Sequence replacements in a nanobody directed at an AsnC family transcriptional regulator

The target is an AsnC family transcriptional regulator from Actinomycetota.

Target sequence: MITGYRATVDLRALNRPVQALLAVRIRPPSREVIEGFKTYLMTLPEVLSVYVVAGSDDFLVHVAVPDVDRLHAFLMDRFSGRREVVDFRSSIIYQHVAGEAIAPLE

Starting nanobody, numbered sequentially along the chain: QVQLQESGGGLVQAGGSLRLSCAGSGRIDDSYAMAWFRQAPGKEREFVSSINWGSGYTVYRDSVKGRFTIARDNAANAVYLQMNSLKPEDTAVYYCAARDFRRGKLYWGQGTQVTVSS

Here is the predicted structure of the unmutated complex.
Amino acid sequence: MITGYRATVDLRALNRPVQALLAVRIRPPSREVIEGFKTYLMTLPEVLSVYVVAGSDDFLVHVAVPDVDRLHAFLMDRFSGRREVVDFRSSIIYQHVAGEAIAPLE
Amino acid sequence: QVQLQESGGGLVQAGGSLRLSCAGSGRIDDSYAMAWFRQAPGKEREFVSSINWGSGYTVYRDSVKGRFTIARDNAANAVYLQMNSLKPEDTAVYYCAARDFRRGKLYWGQGTQVTVSS
């Protein structure tokens, strides 16, 4: 069952070749705070996708920026001062490999 | 481990100038950025300016561009905020912050009060 179609975008052509994954911990992890932070993240042009997760972190955020300087400035500007953000870590993505086929599992 | 101590806050008339200093202790290297935040009574803490420790790349909140200048002194392990053309809305406690992007650790100073009278 296909639910939609998407174009693959060349991030280098958009001057966004540096990608990072942000692991963010929120307090309190209530529905209201989670929804508010999710809404905030969706306003940020650097953000490619947002995952609301369970575990030691509450969000995984995929971002793309022009370079490491811009990544650090973005994180300082948009994350470090938010009262609901307890901490976060960033990992620069060197490689992404997508799976080939999507099929049912038994 | 990084410890931060702000100084230079005080009372100033609107249109005046003030220079904040933040002295860091511990090792601060090229994986760090330093920043100034501020918090007015009853308001959320807000970003003011940052500087990447290695490259010197700077960012400013729109409302302070052209009036505030952030600078670093790597030898003194310090960051400064020169505040010119001060307005009553700049009144806040100003906090120095340092972030290690390799480890993700964020450090805060104790804050220094800036009061701009009309």

All structures and all effects of sequence changes described here come from computational prediction, and none has been measured.

Trial 1. With isoleucine in place of Phe101 in CDR3, the nanobody is a poorer predicted binder than the starting design. Both side chains lie against the target's helical residues His72 and Leu75, and Ile101 adds a backbone hydrogen bond to target Ser90. Contact with target Met76 also passes from the nanobody's Ala35 to Ala33. These contacts do not readily explain the loss, though a flat ring may suit the surface better than a branched chain. Phe101 stays.

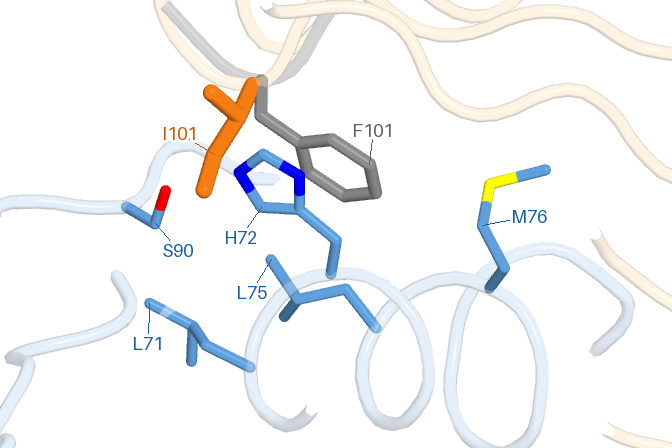
Isoleucine in place of Phe101, with the old side chain in gray, the new one in orange and target residues, including His72, Leu75 and Ser90, in blue. Throughout, dashed lines are the polar contacts of just the one model drawn; the text goes by what most predictions agree on, which may be fewer bonds.

Trial 2. Glutamate in place of Ser55 in CDR2 gives a far poorer predicted binder. Serine forms a hydrogen bond to target Asp69, whereas the variant cannot be placed on the target with confidence. The likely cause is that a hydrogen-bond donor has become a negative charge beside another carboxylate.

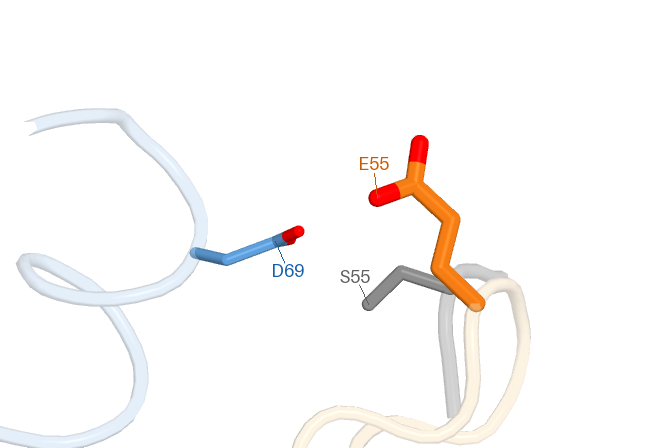
Glutamate in place of Ser55, shown with target Asp69.

Trial 3. Asparagine in place of Ser50 in CDR2 makes the nanobody a better predicted binder. Serine touches only Met76 of the target helix, while asparagine reaches Ala73 as well. The somewhat longer side chain probably fills space against the helix while remaining polar. This variant becomes the best design so far.

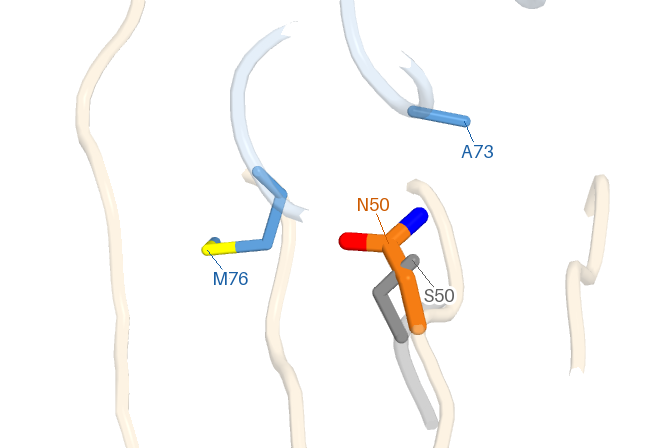
Asparagine in place of Ser50, with target Ala73 and Met76.

Trial 4. Leucine in place of Arg99 and aspartate in place of Leu106, both in CDR3, together yield a much poorer predicted binder than the best design so far. Before the change, Arg99 rests against target Met76 and Phe88 and hydrogen bonds to the Phe88 backbone, while Leu106 meets target Ser80. Afterwards no reliable arrangement emerges. Either the lost donor or the new charge could be responsible, and this trial cannot separate them.

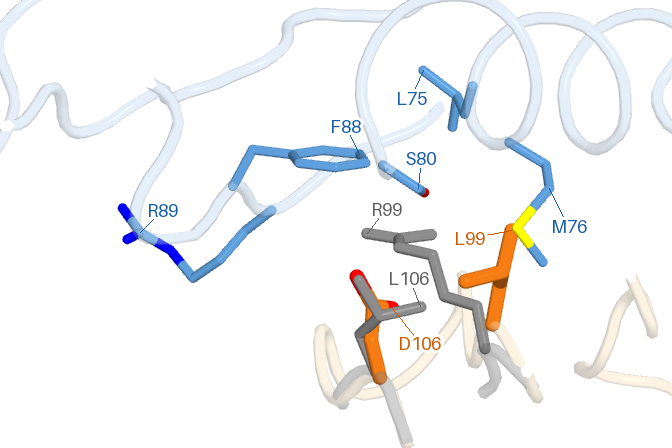
Leucine in place of Arg99 and aspartate in place of Leu106, overlaid on the earlier design's pose, with target Met76, Ser80 and Phe88.

Trial 5. A variant with phenylalanine in place of Arg99 and tryptophan in place of Phe101 is a far poorer predicted binder. The original CDR3 pair covers target His72, Leu75, Met76 and Phe88, but the variant's position is uncertain. Two bulky rings may crowd this patch, and phenylalanine has no side-chain donor to offer the target backbone. Neither replacement is kept.

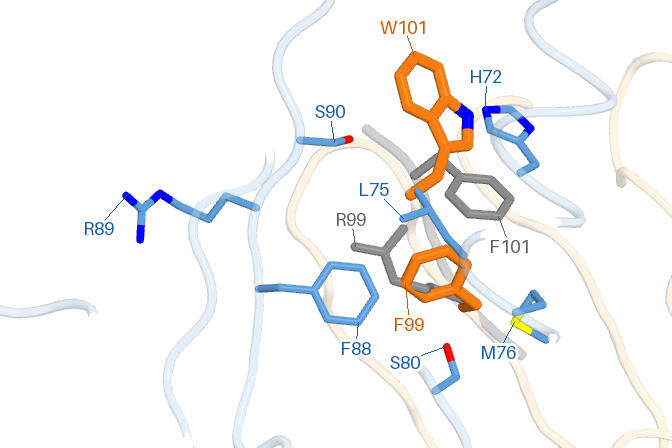
Phenylalanine in place of Arg99 and tryptophan in place of Phe101, with target His72, Leu75, Met76 and Phe88.

Trial 6. Methionine in place of Leu106 produces a better predicted binder. This CDR3 position keeps its contact with target Ser80 and now reaches target Met76 too. A flexible, unbranched hydrophobic chain plausibly extends to a surface that leucine misses. Met106 is carried forward alongside Asn50.

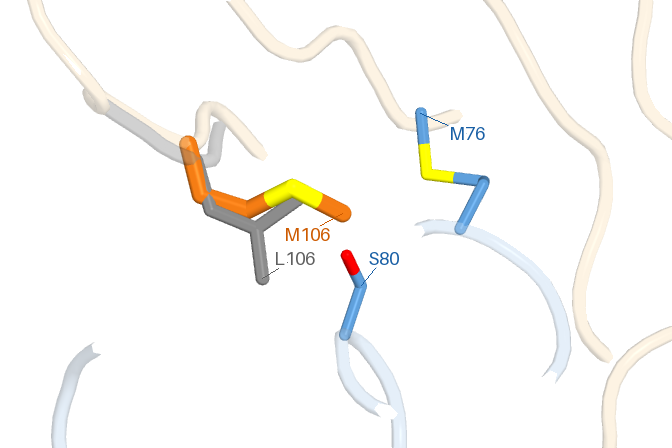
Methionine in place of Leu106, with target Met76 and Ser80.

Trial 7. Leucine in place of Arg99, now on its own, leaves the nanobody a much poorer predicted binder. Arginine's contacts with target Met76 and Phe88 give way to an ill-defined complex. Leucine offers hydrophobic surface but lacks arginine's reach and hydrogen-bond donors, so this replacement alone could account for the result of trial 4.

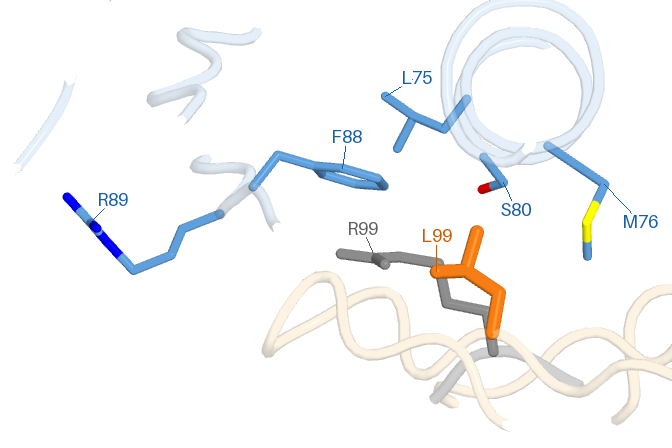
Leucine in place of Arg99, with target Leu75, Met76 and Phe88.

Trial 8. With leucine in place of Asn50 in CDR2, the design is a far poorer predicted binder. Leucine still touches target Ala73 and Met76, and the nanobody's Phe101 gains contact with Met76. However, nanobody Ala35 loses Met76 and nanobody Tyr57 loses Ala73. The bulkier, nonpolar tip may disturb the fit of its neighbors in a way that asparagine's flat amide does not.

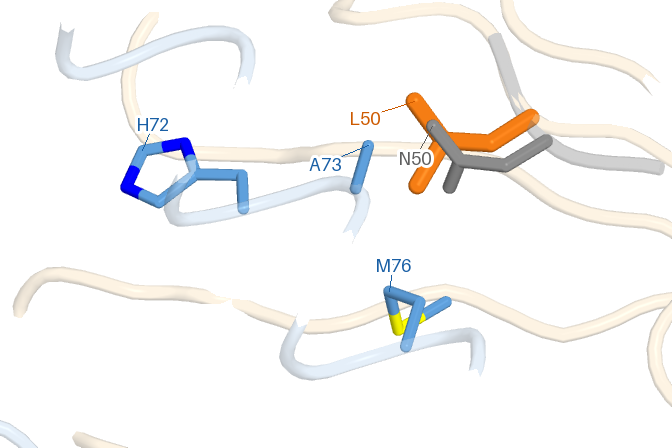
Leucine in place of Asn50, with target His72, Ala73 and Met76.

Trial 9. Phenylalanine in place of Arg99, as a single replacement, gives a much poorer predicted binder. No dependable binding mode succeeds the one in which arginine spans target Met76 and Phe88. An aromatic ring apparently compensates no better than leucine for the hydrogen bond to the target strand, and the loss in trial 5 need not have depended on tryptophan.

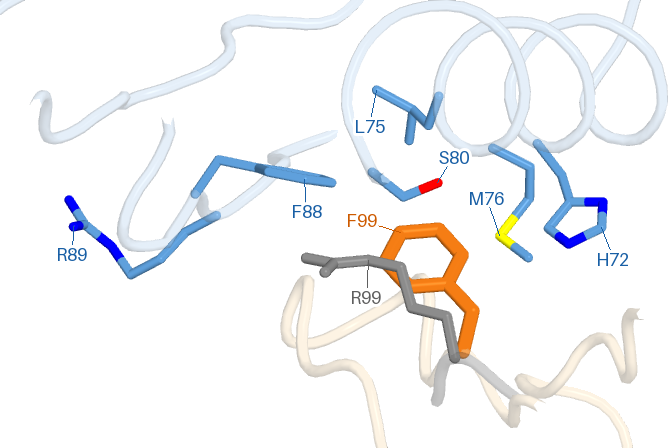
Phenylalanine in place of Arg99, with target Leu75, Met76 and Phe88.

Trial 10. Combining arginine in place of Asn52 in CDR2 with isoleucine in place of Arg99 in CDR3 results in a far poorer predicted binder. Asn52 hydrogen bonds to both the backbone and side chain of target Asp69, and Arg99 to the backbone of target Phe88. The variant has no trustworthy placement. Arginine could in principle pair with Asp69, but its effect cannot be judged here, since losing Arg99 is damaging in other trials.

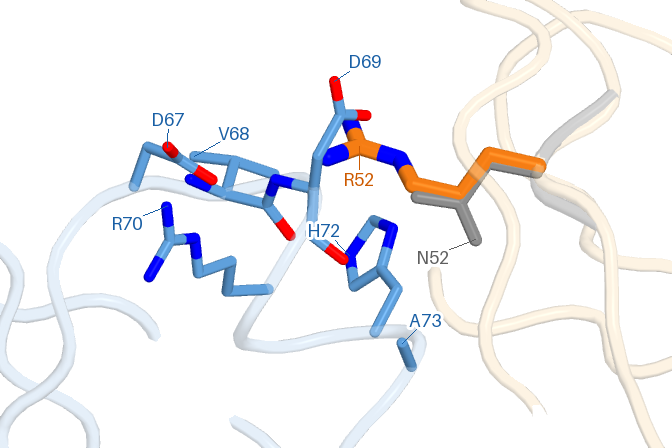
Arginine in place of Asn52, overlaid on the earlier design's pose, with target Asp69, Arg70 and His72.

Trial 11. Lysine in place of Phe101 makes a much poorer predicted binder. It retains the ring's contact with target His72 but loses Leu75, and the nanobody's Arg99 no longer hydrogen bonds to target Phe88. A charged, flexible chain seems ill suited to this partly hydrophobic patch and may unsettle the rest of CDR3.

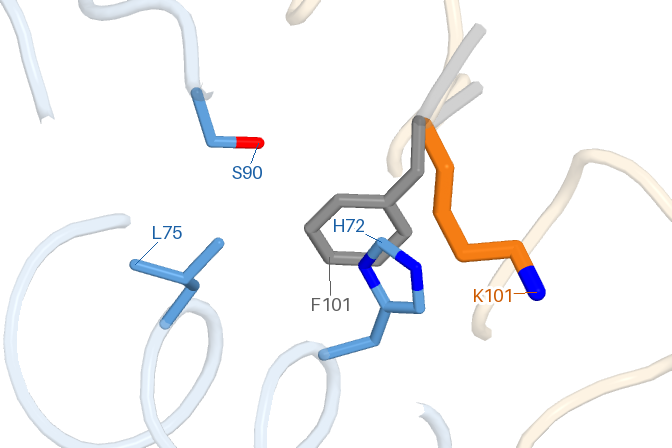
Lysine in place of Phe101, with target His72, Leu75 and Ser90.

Trial 12. The design with threonine in place of Phe101 is a poorer predicted binder. Threonine likewise touches target His72 without reaching Leu75. The hydrogen bond from nanobody Arg99 to target Phe88 disappears, as does a salt bridge between framework Glu44 and target Arg83. Threonine is probably too small to stand in for the ring, although its lack of charge may explain why it costs less than lysine.

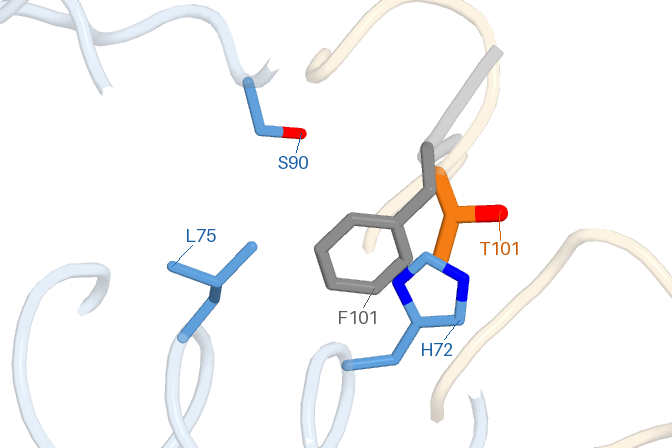
Threonine in place of Phe101, with target His72, Leu75 and Ser90.

Trial 13. Histidine in place of Tyr57 in CDR2, together with leucine in place of Gly104 in CDR3, yields a far poorer predicted binder. Tyrosine lies across target Asp69, Arg70 and Ala73, and glycine only grazes target Asp87 and Phe88. The new complex is too uncertain for contacts to be assigned. Histidine may cover the helix less well, or leucine may crowd the target or restrict the loop, but neither effect is isolated.

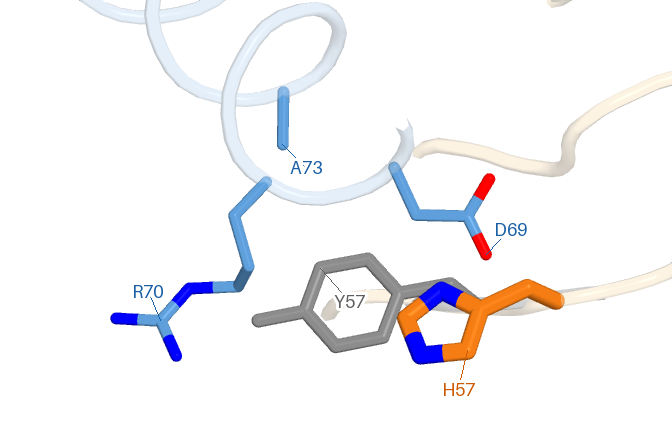
Histidine in place of Tyr57, with target Asp69, Arg70 and Ala73.

Trial 14. Histidine in place of Arg99 gives a much poorer predicted binder. Without arginine against target Met76 and Phe88, the nanobody again finds no convincing position. Histidine can donate a hydrogen bond, so polarity alone appears insufficient, and arginine's length or charge probably matters too.

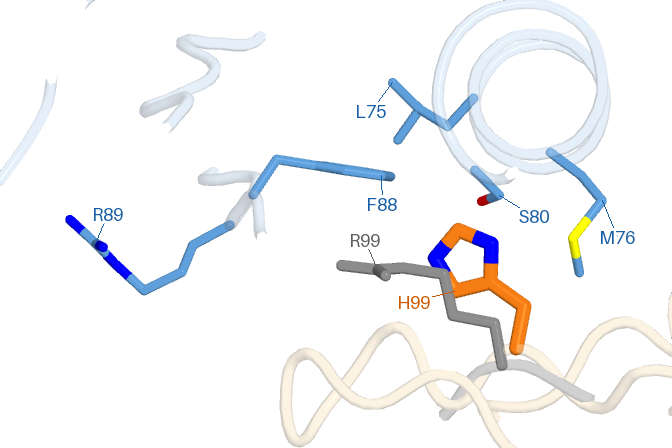
Histidine in place of Arg99, overlaid on the earlier design's pose, with target Met76, Ser80 and Phe88.

Trial 15. With arginine in place of Val59 in CDR2 and leucine in place of Phe101 in CDR3, the nanobody is a far poorer predicted binder. Arg59 keeps valine's contact with target Ala73 and adds a salt bridge to Asp77. Leu101 keeps target His72, trades Leu75 for Leu71 and makes a backbone hydrogen bond to Ser90. The nanobody shifts, bringing its Ala33 and Asn52 against target His72 and its Arg99 against Leu75, while its Phe37, Phe47 and Asn50 lose target Gly81, Asp77 and Ala73, respectively. The new contacts apparently do not repay the loss of the original seating, though neither replacement can be blamed alone.

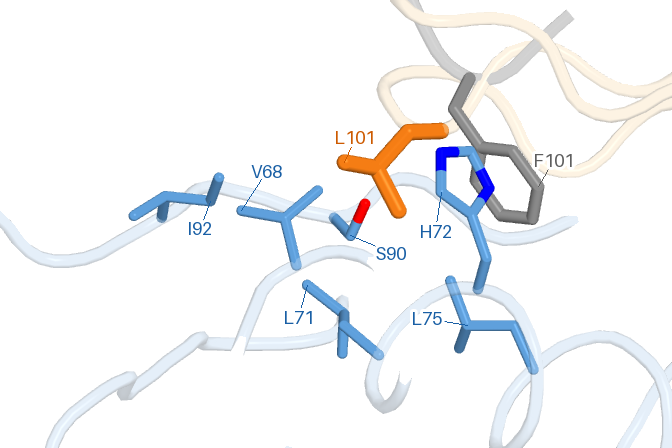
Leucine in place of Phe101, with target Leu71, His72, Leu75 and Ser90.

Trial 16. Histidine in place of Asn52 and tyrosine in place of Phe101 together make a much poorer predicted binder. The original residues hydrogen bond to target Asp69 and cover target His72 and Leu75, respectively, whereas the variant has no well-defined docking. A ring may be too bulky beside Asp69, or the tyrosine hydroxyl may be unwelcome near Leu75. Their separate effects are unknown.

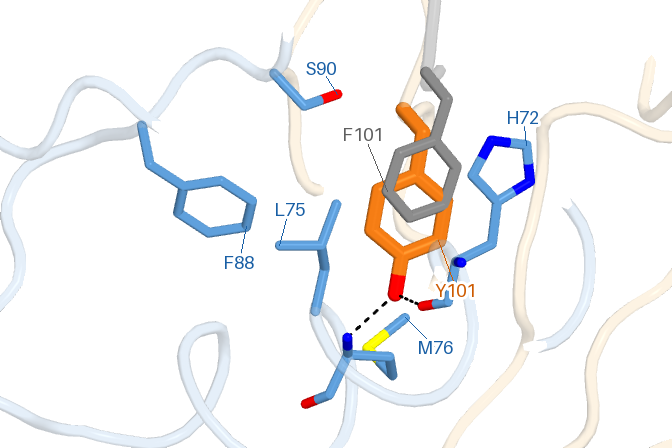
Tyrosine in place of Phe101, with target His72, Leu75 and Met76.

Trial 17. Serine in place of Asn52 and phenylalanine in place of Tyr57, both in CDR2, give a better predicted binder. Ser52 keeps a hydrogen bond to the side chain of target Asp69 but gives up the one to its backbone. Phe57 remains against target Asp69 and Arg70 but no longer meets Ala73. The contacts do not explain the gain, and neither replacement can take sole credit. Both are kept.

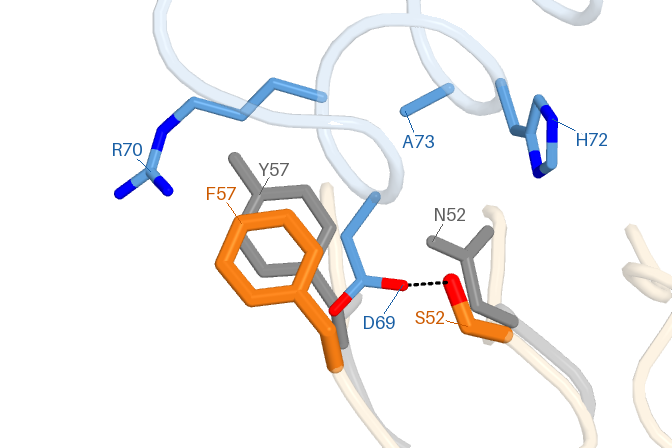
Serine in place of Asn52 and phenylalanine in place of Tyr57, with target Asp69, Arg70, His72 and Ala73.

The best design overall is that of trial 17, which carries Asn50, Ser52, Phe57 and Met106. It is a far better predicted binder than the starting nanobody, and its interface is modelled with confidence.

Final sequence: QVQLQESGGGLVQAGGSLRLSCAGSGRIDDSYAMAWFRQAPGKEREFVSNISWGSGFTVYRDSVKGRFTIARDNAANAVYLQMNSLKPEDTAVYYCAARDFRRGKMYWGQGTQVTVSS

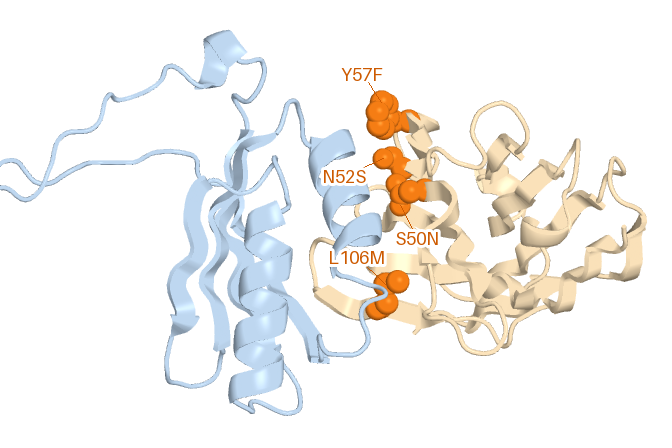
The whole final complex, with the target in pale blue, the nanobody in pale orange and the side chains that differ from the start as orange spheres.

The predictions favor a binder that covers the target's helical face from Asp69 to Asp77 and reaches the strand at Phe88. In CDR2, small neutral donors at positions 52 and 55 engage target Asp69, and a phenyl ring at 57 lies over Asp69 and Arg70. Asparagine is preferred to serine or leucine at position 50, where it shares target Ala73 with the nanobody's Val59. Target Met76 is surrounded by the nanobody's Ala35, Phe47, Asn50, Arg99 and Met106, with a flexible hydrophobic chain favored at 106, while framework Phe37 and Trp108 meet the target loop at Gly81. In CDR3, the predictions call for arginine at 99, to reach the backbone of target Phe88, and phenylalanine at 101, to cover target His72 and Leu75.

The same predictions argue against replacing Arg99, placing an acidic side chain at 55, using leucine at 50, or exchanging Phe101 for a smaller or charged residue. They also give no reason to pursue an extra salt bridge or hydrogen bond when it comes at the expense of the existing fit along the helix.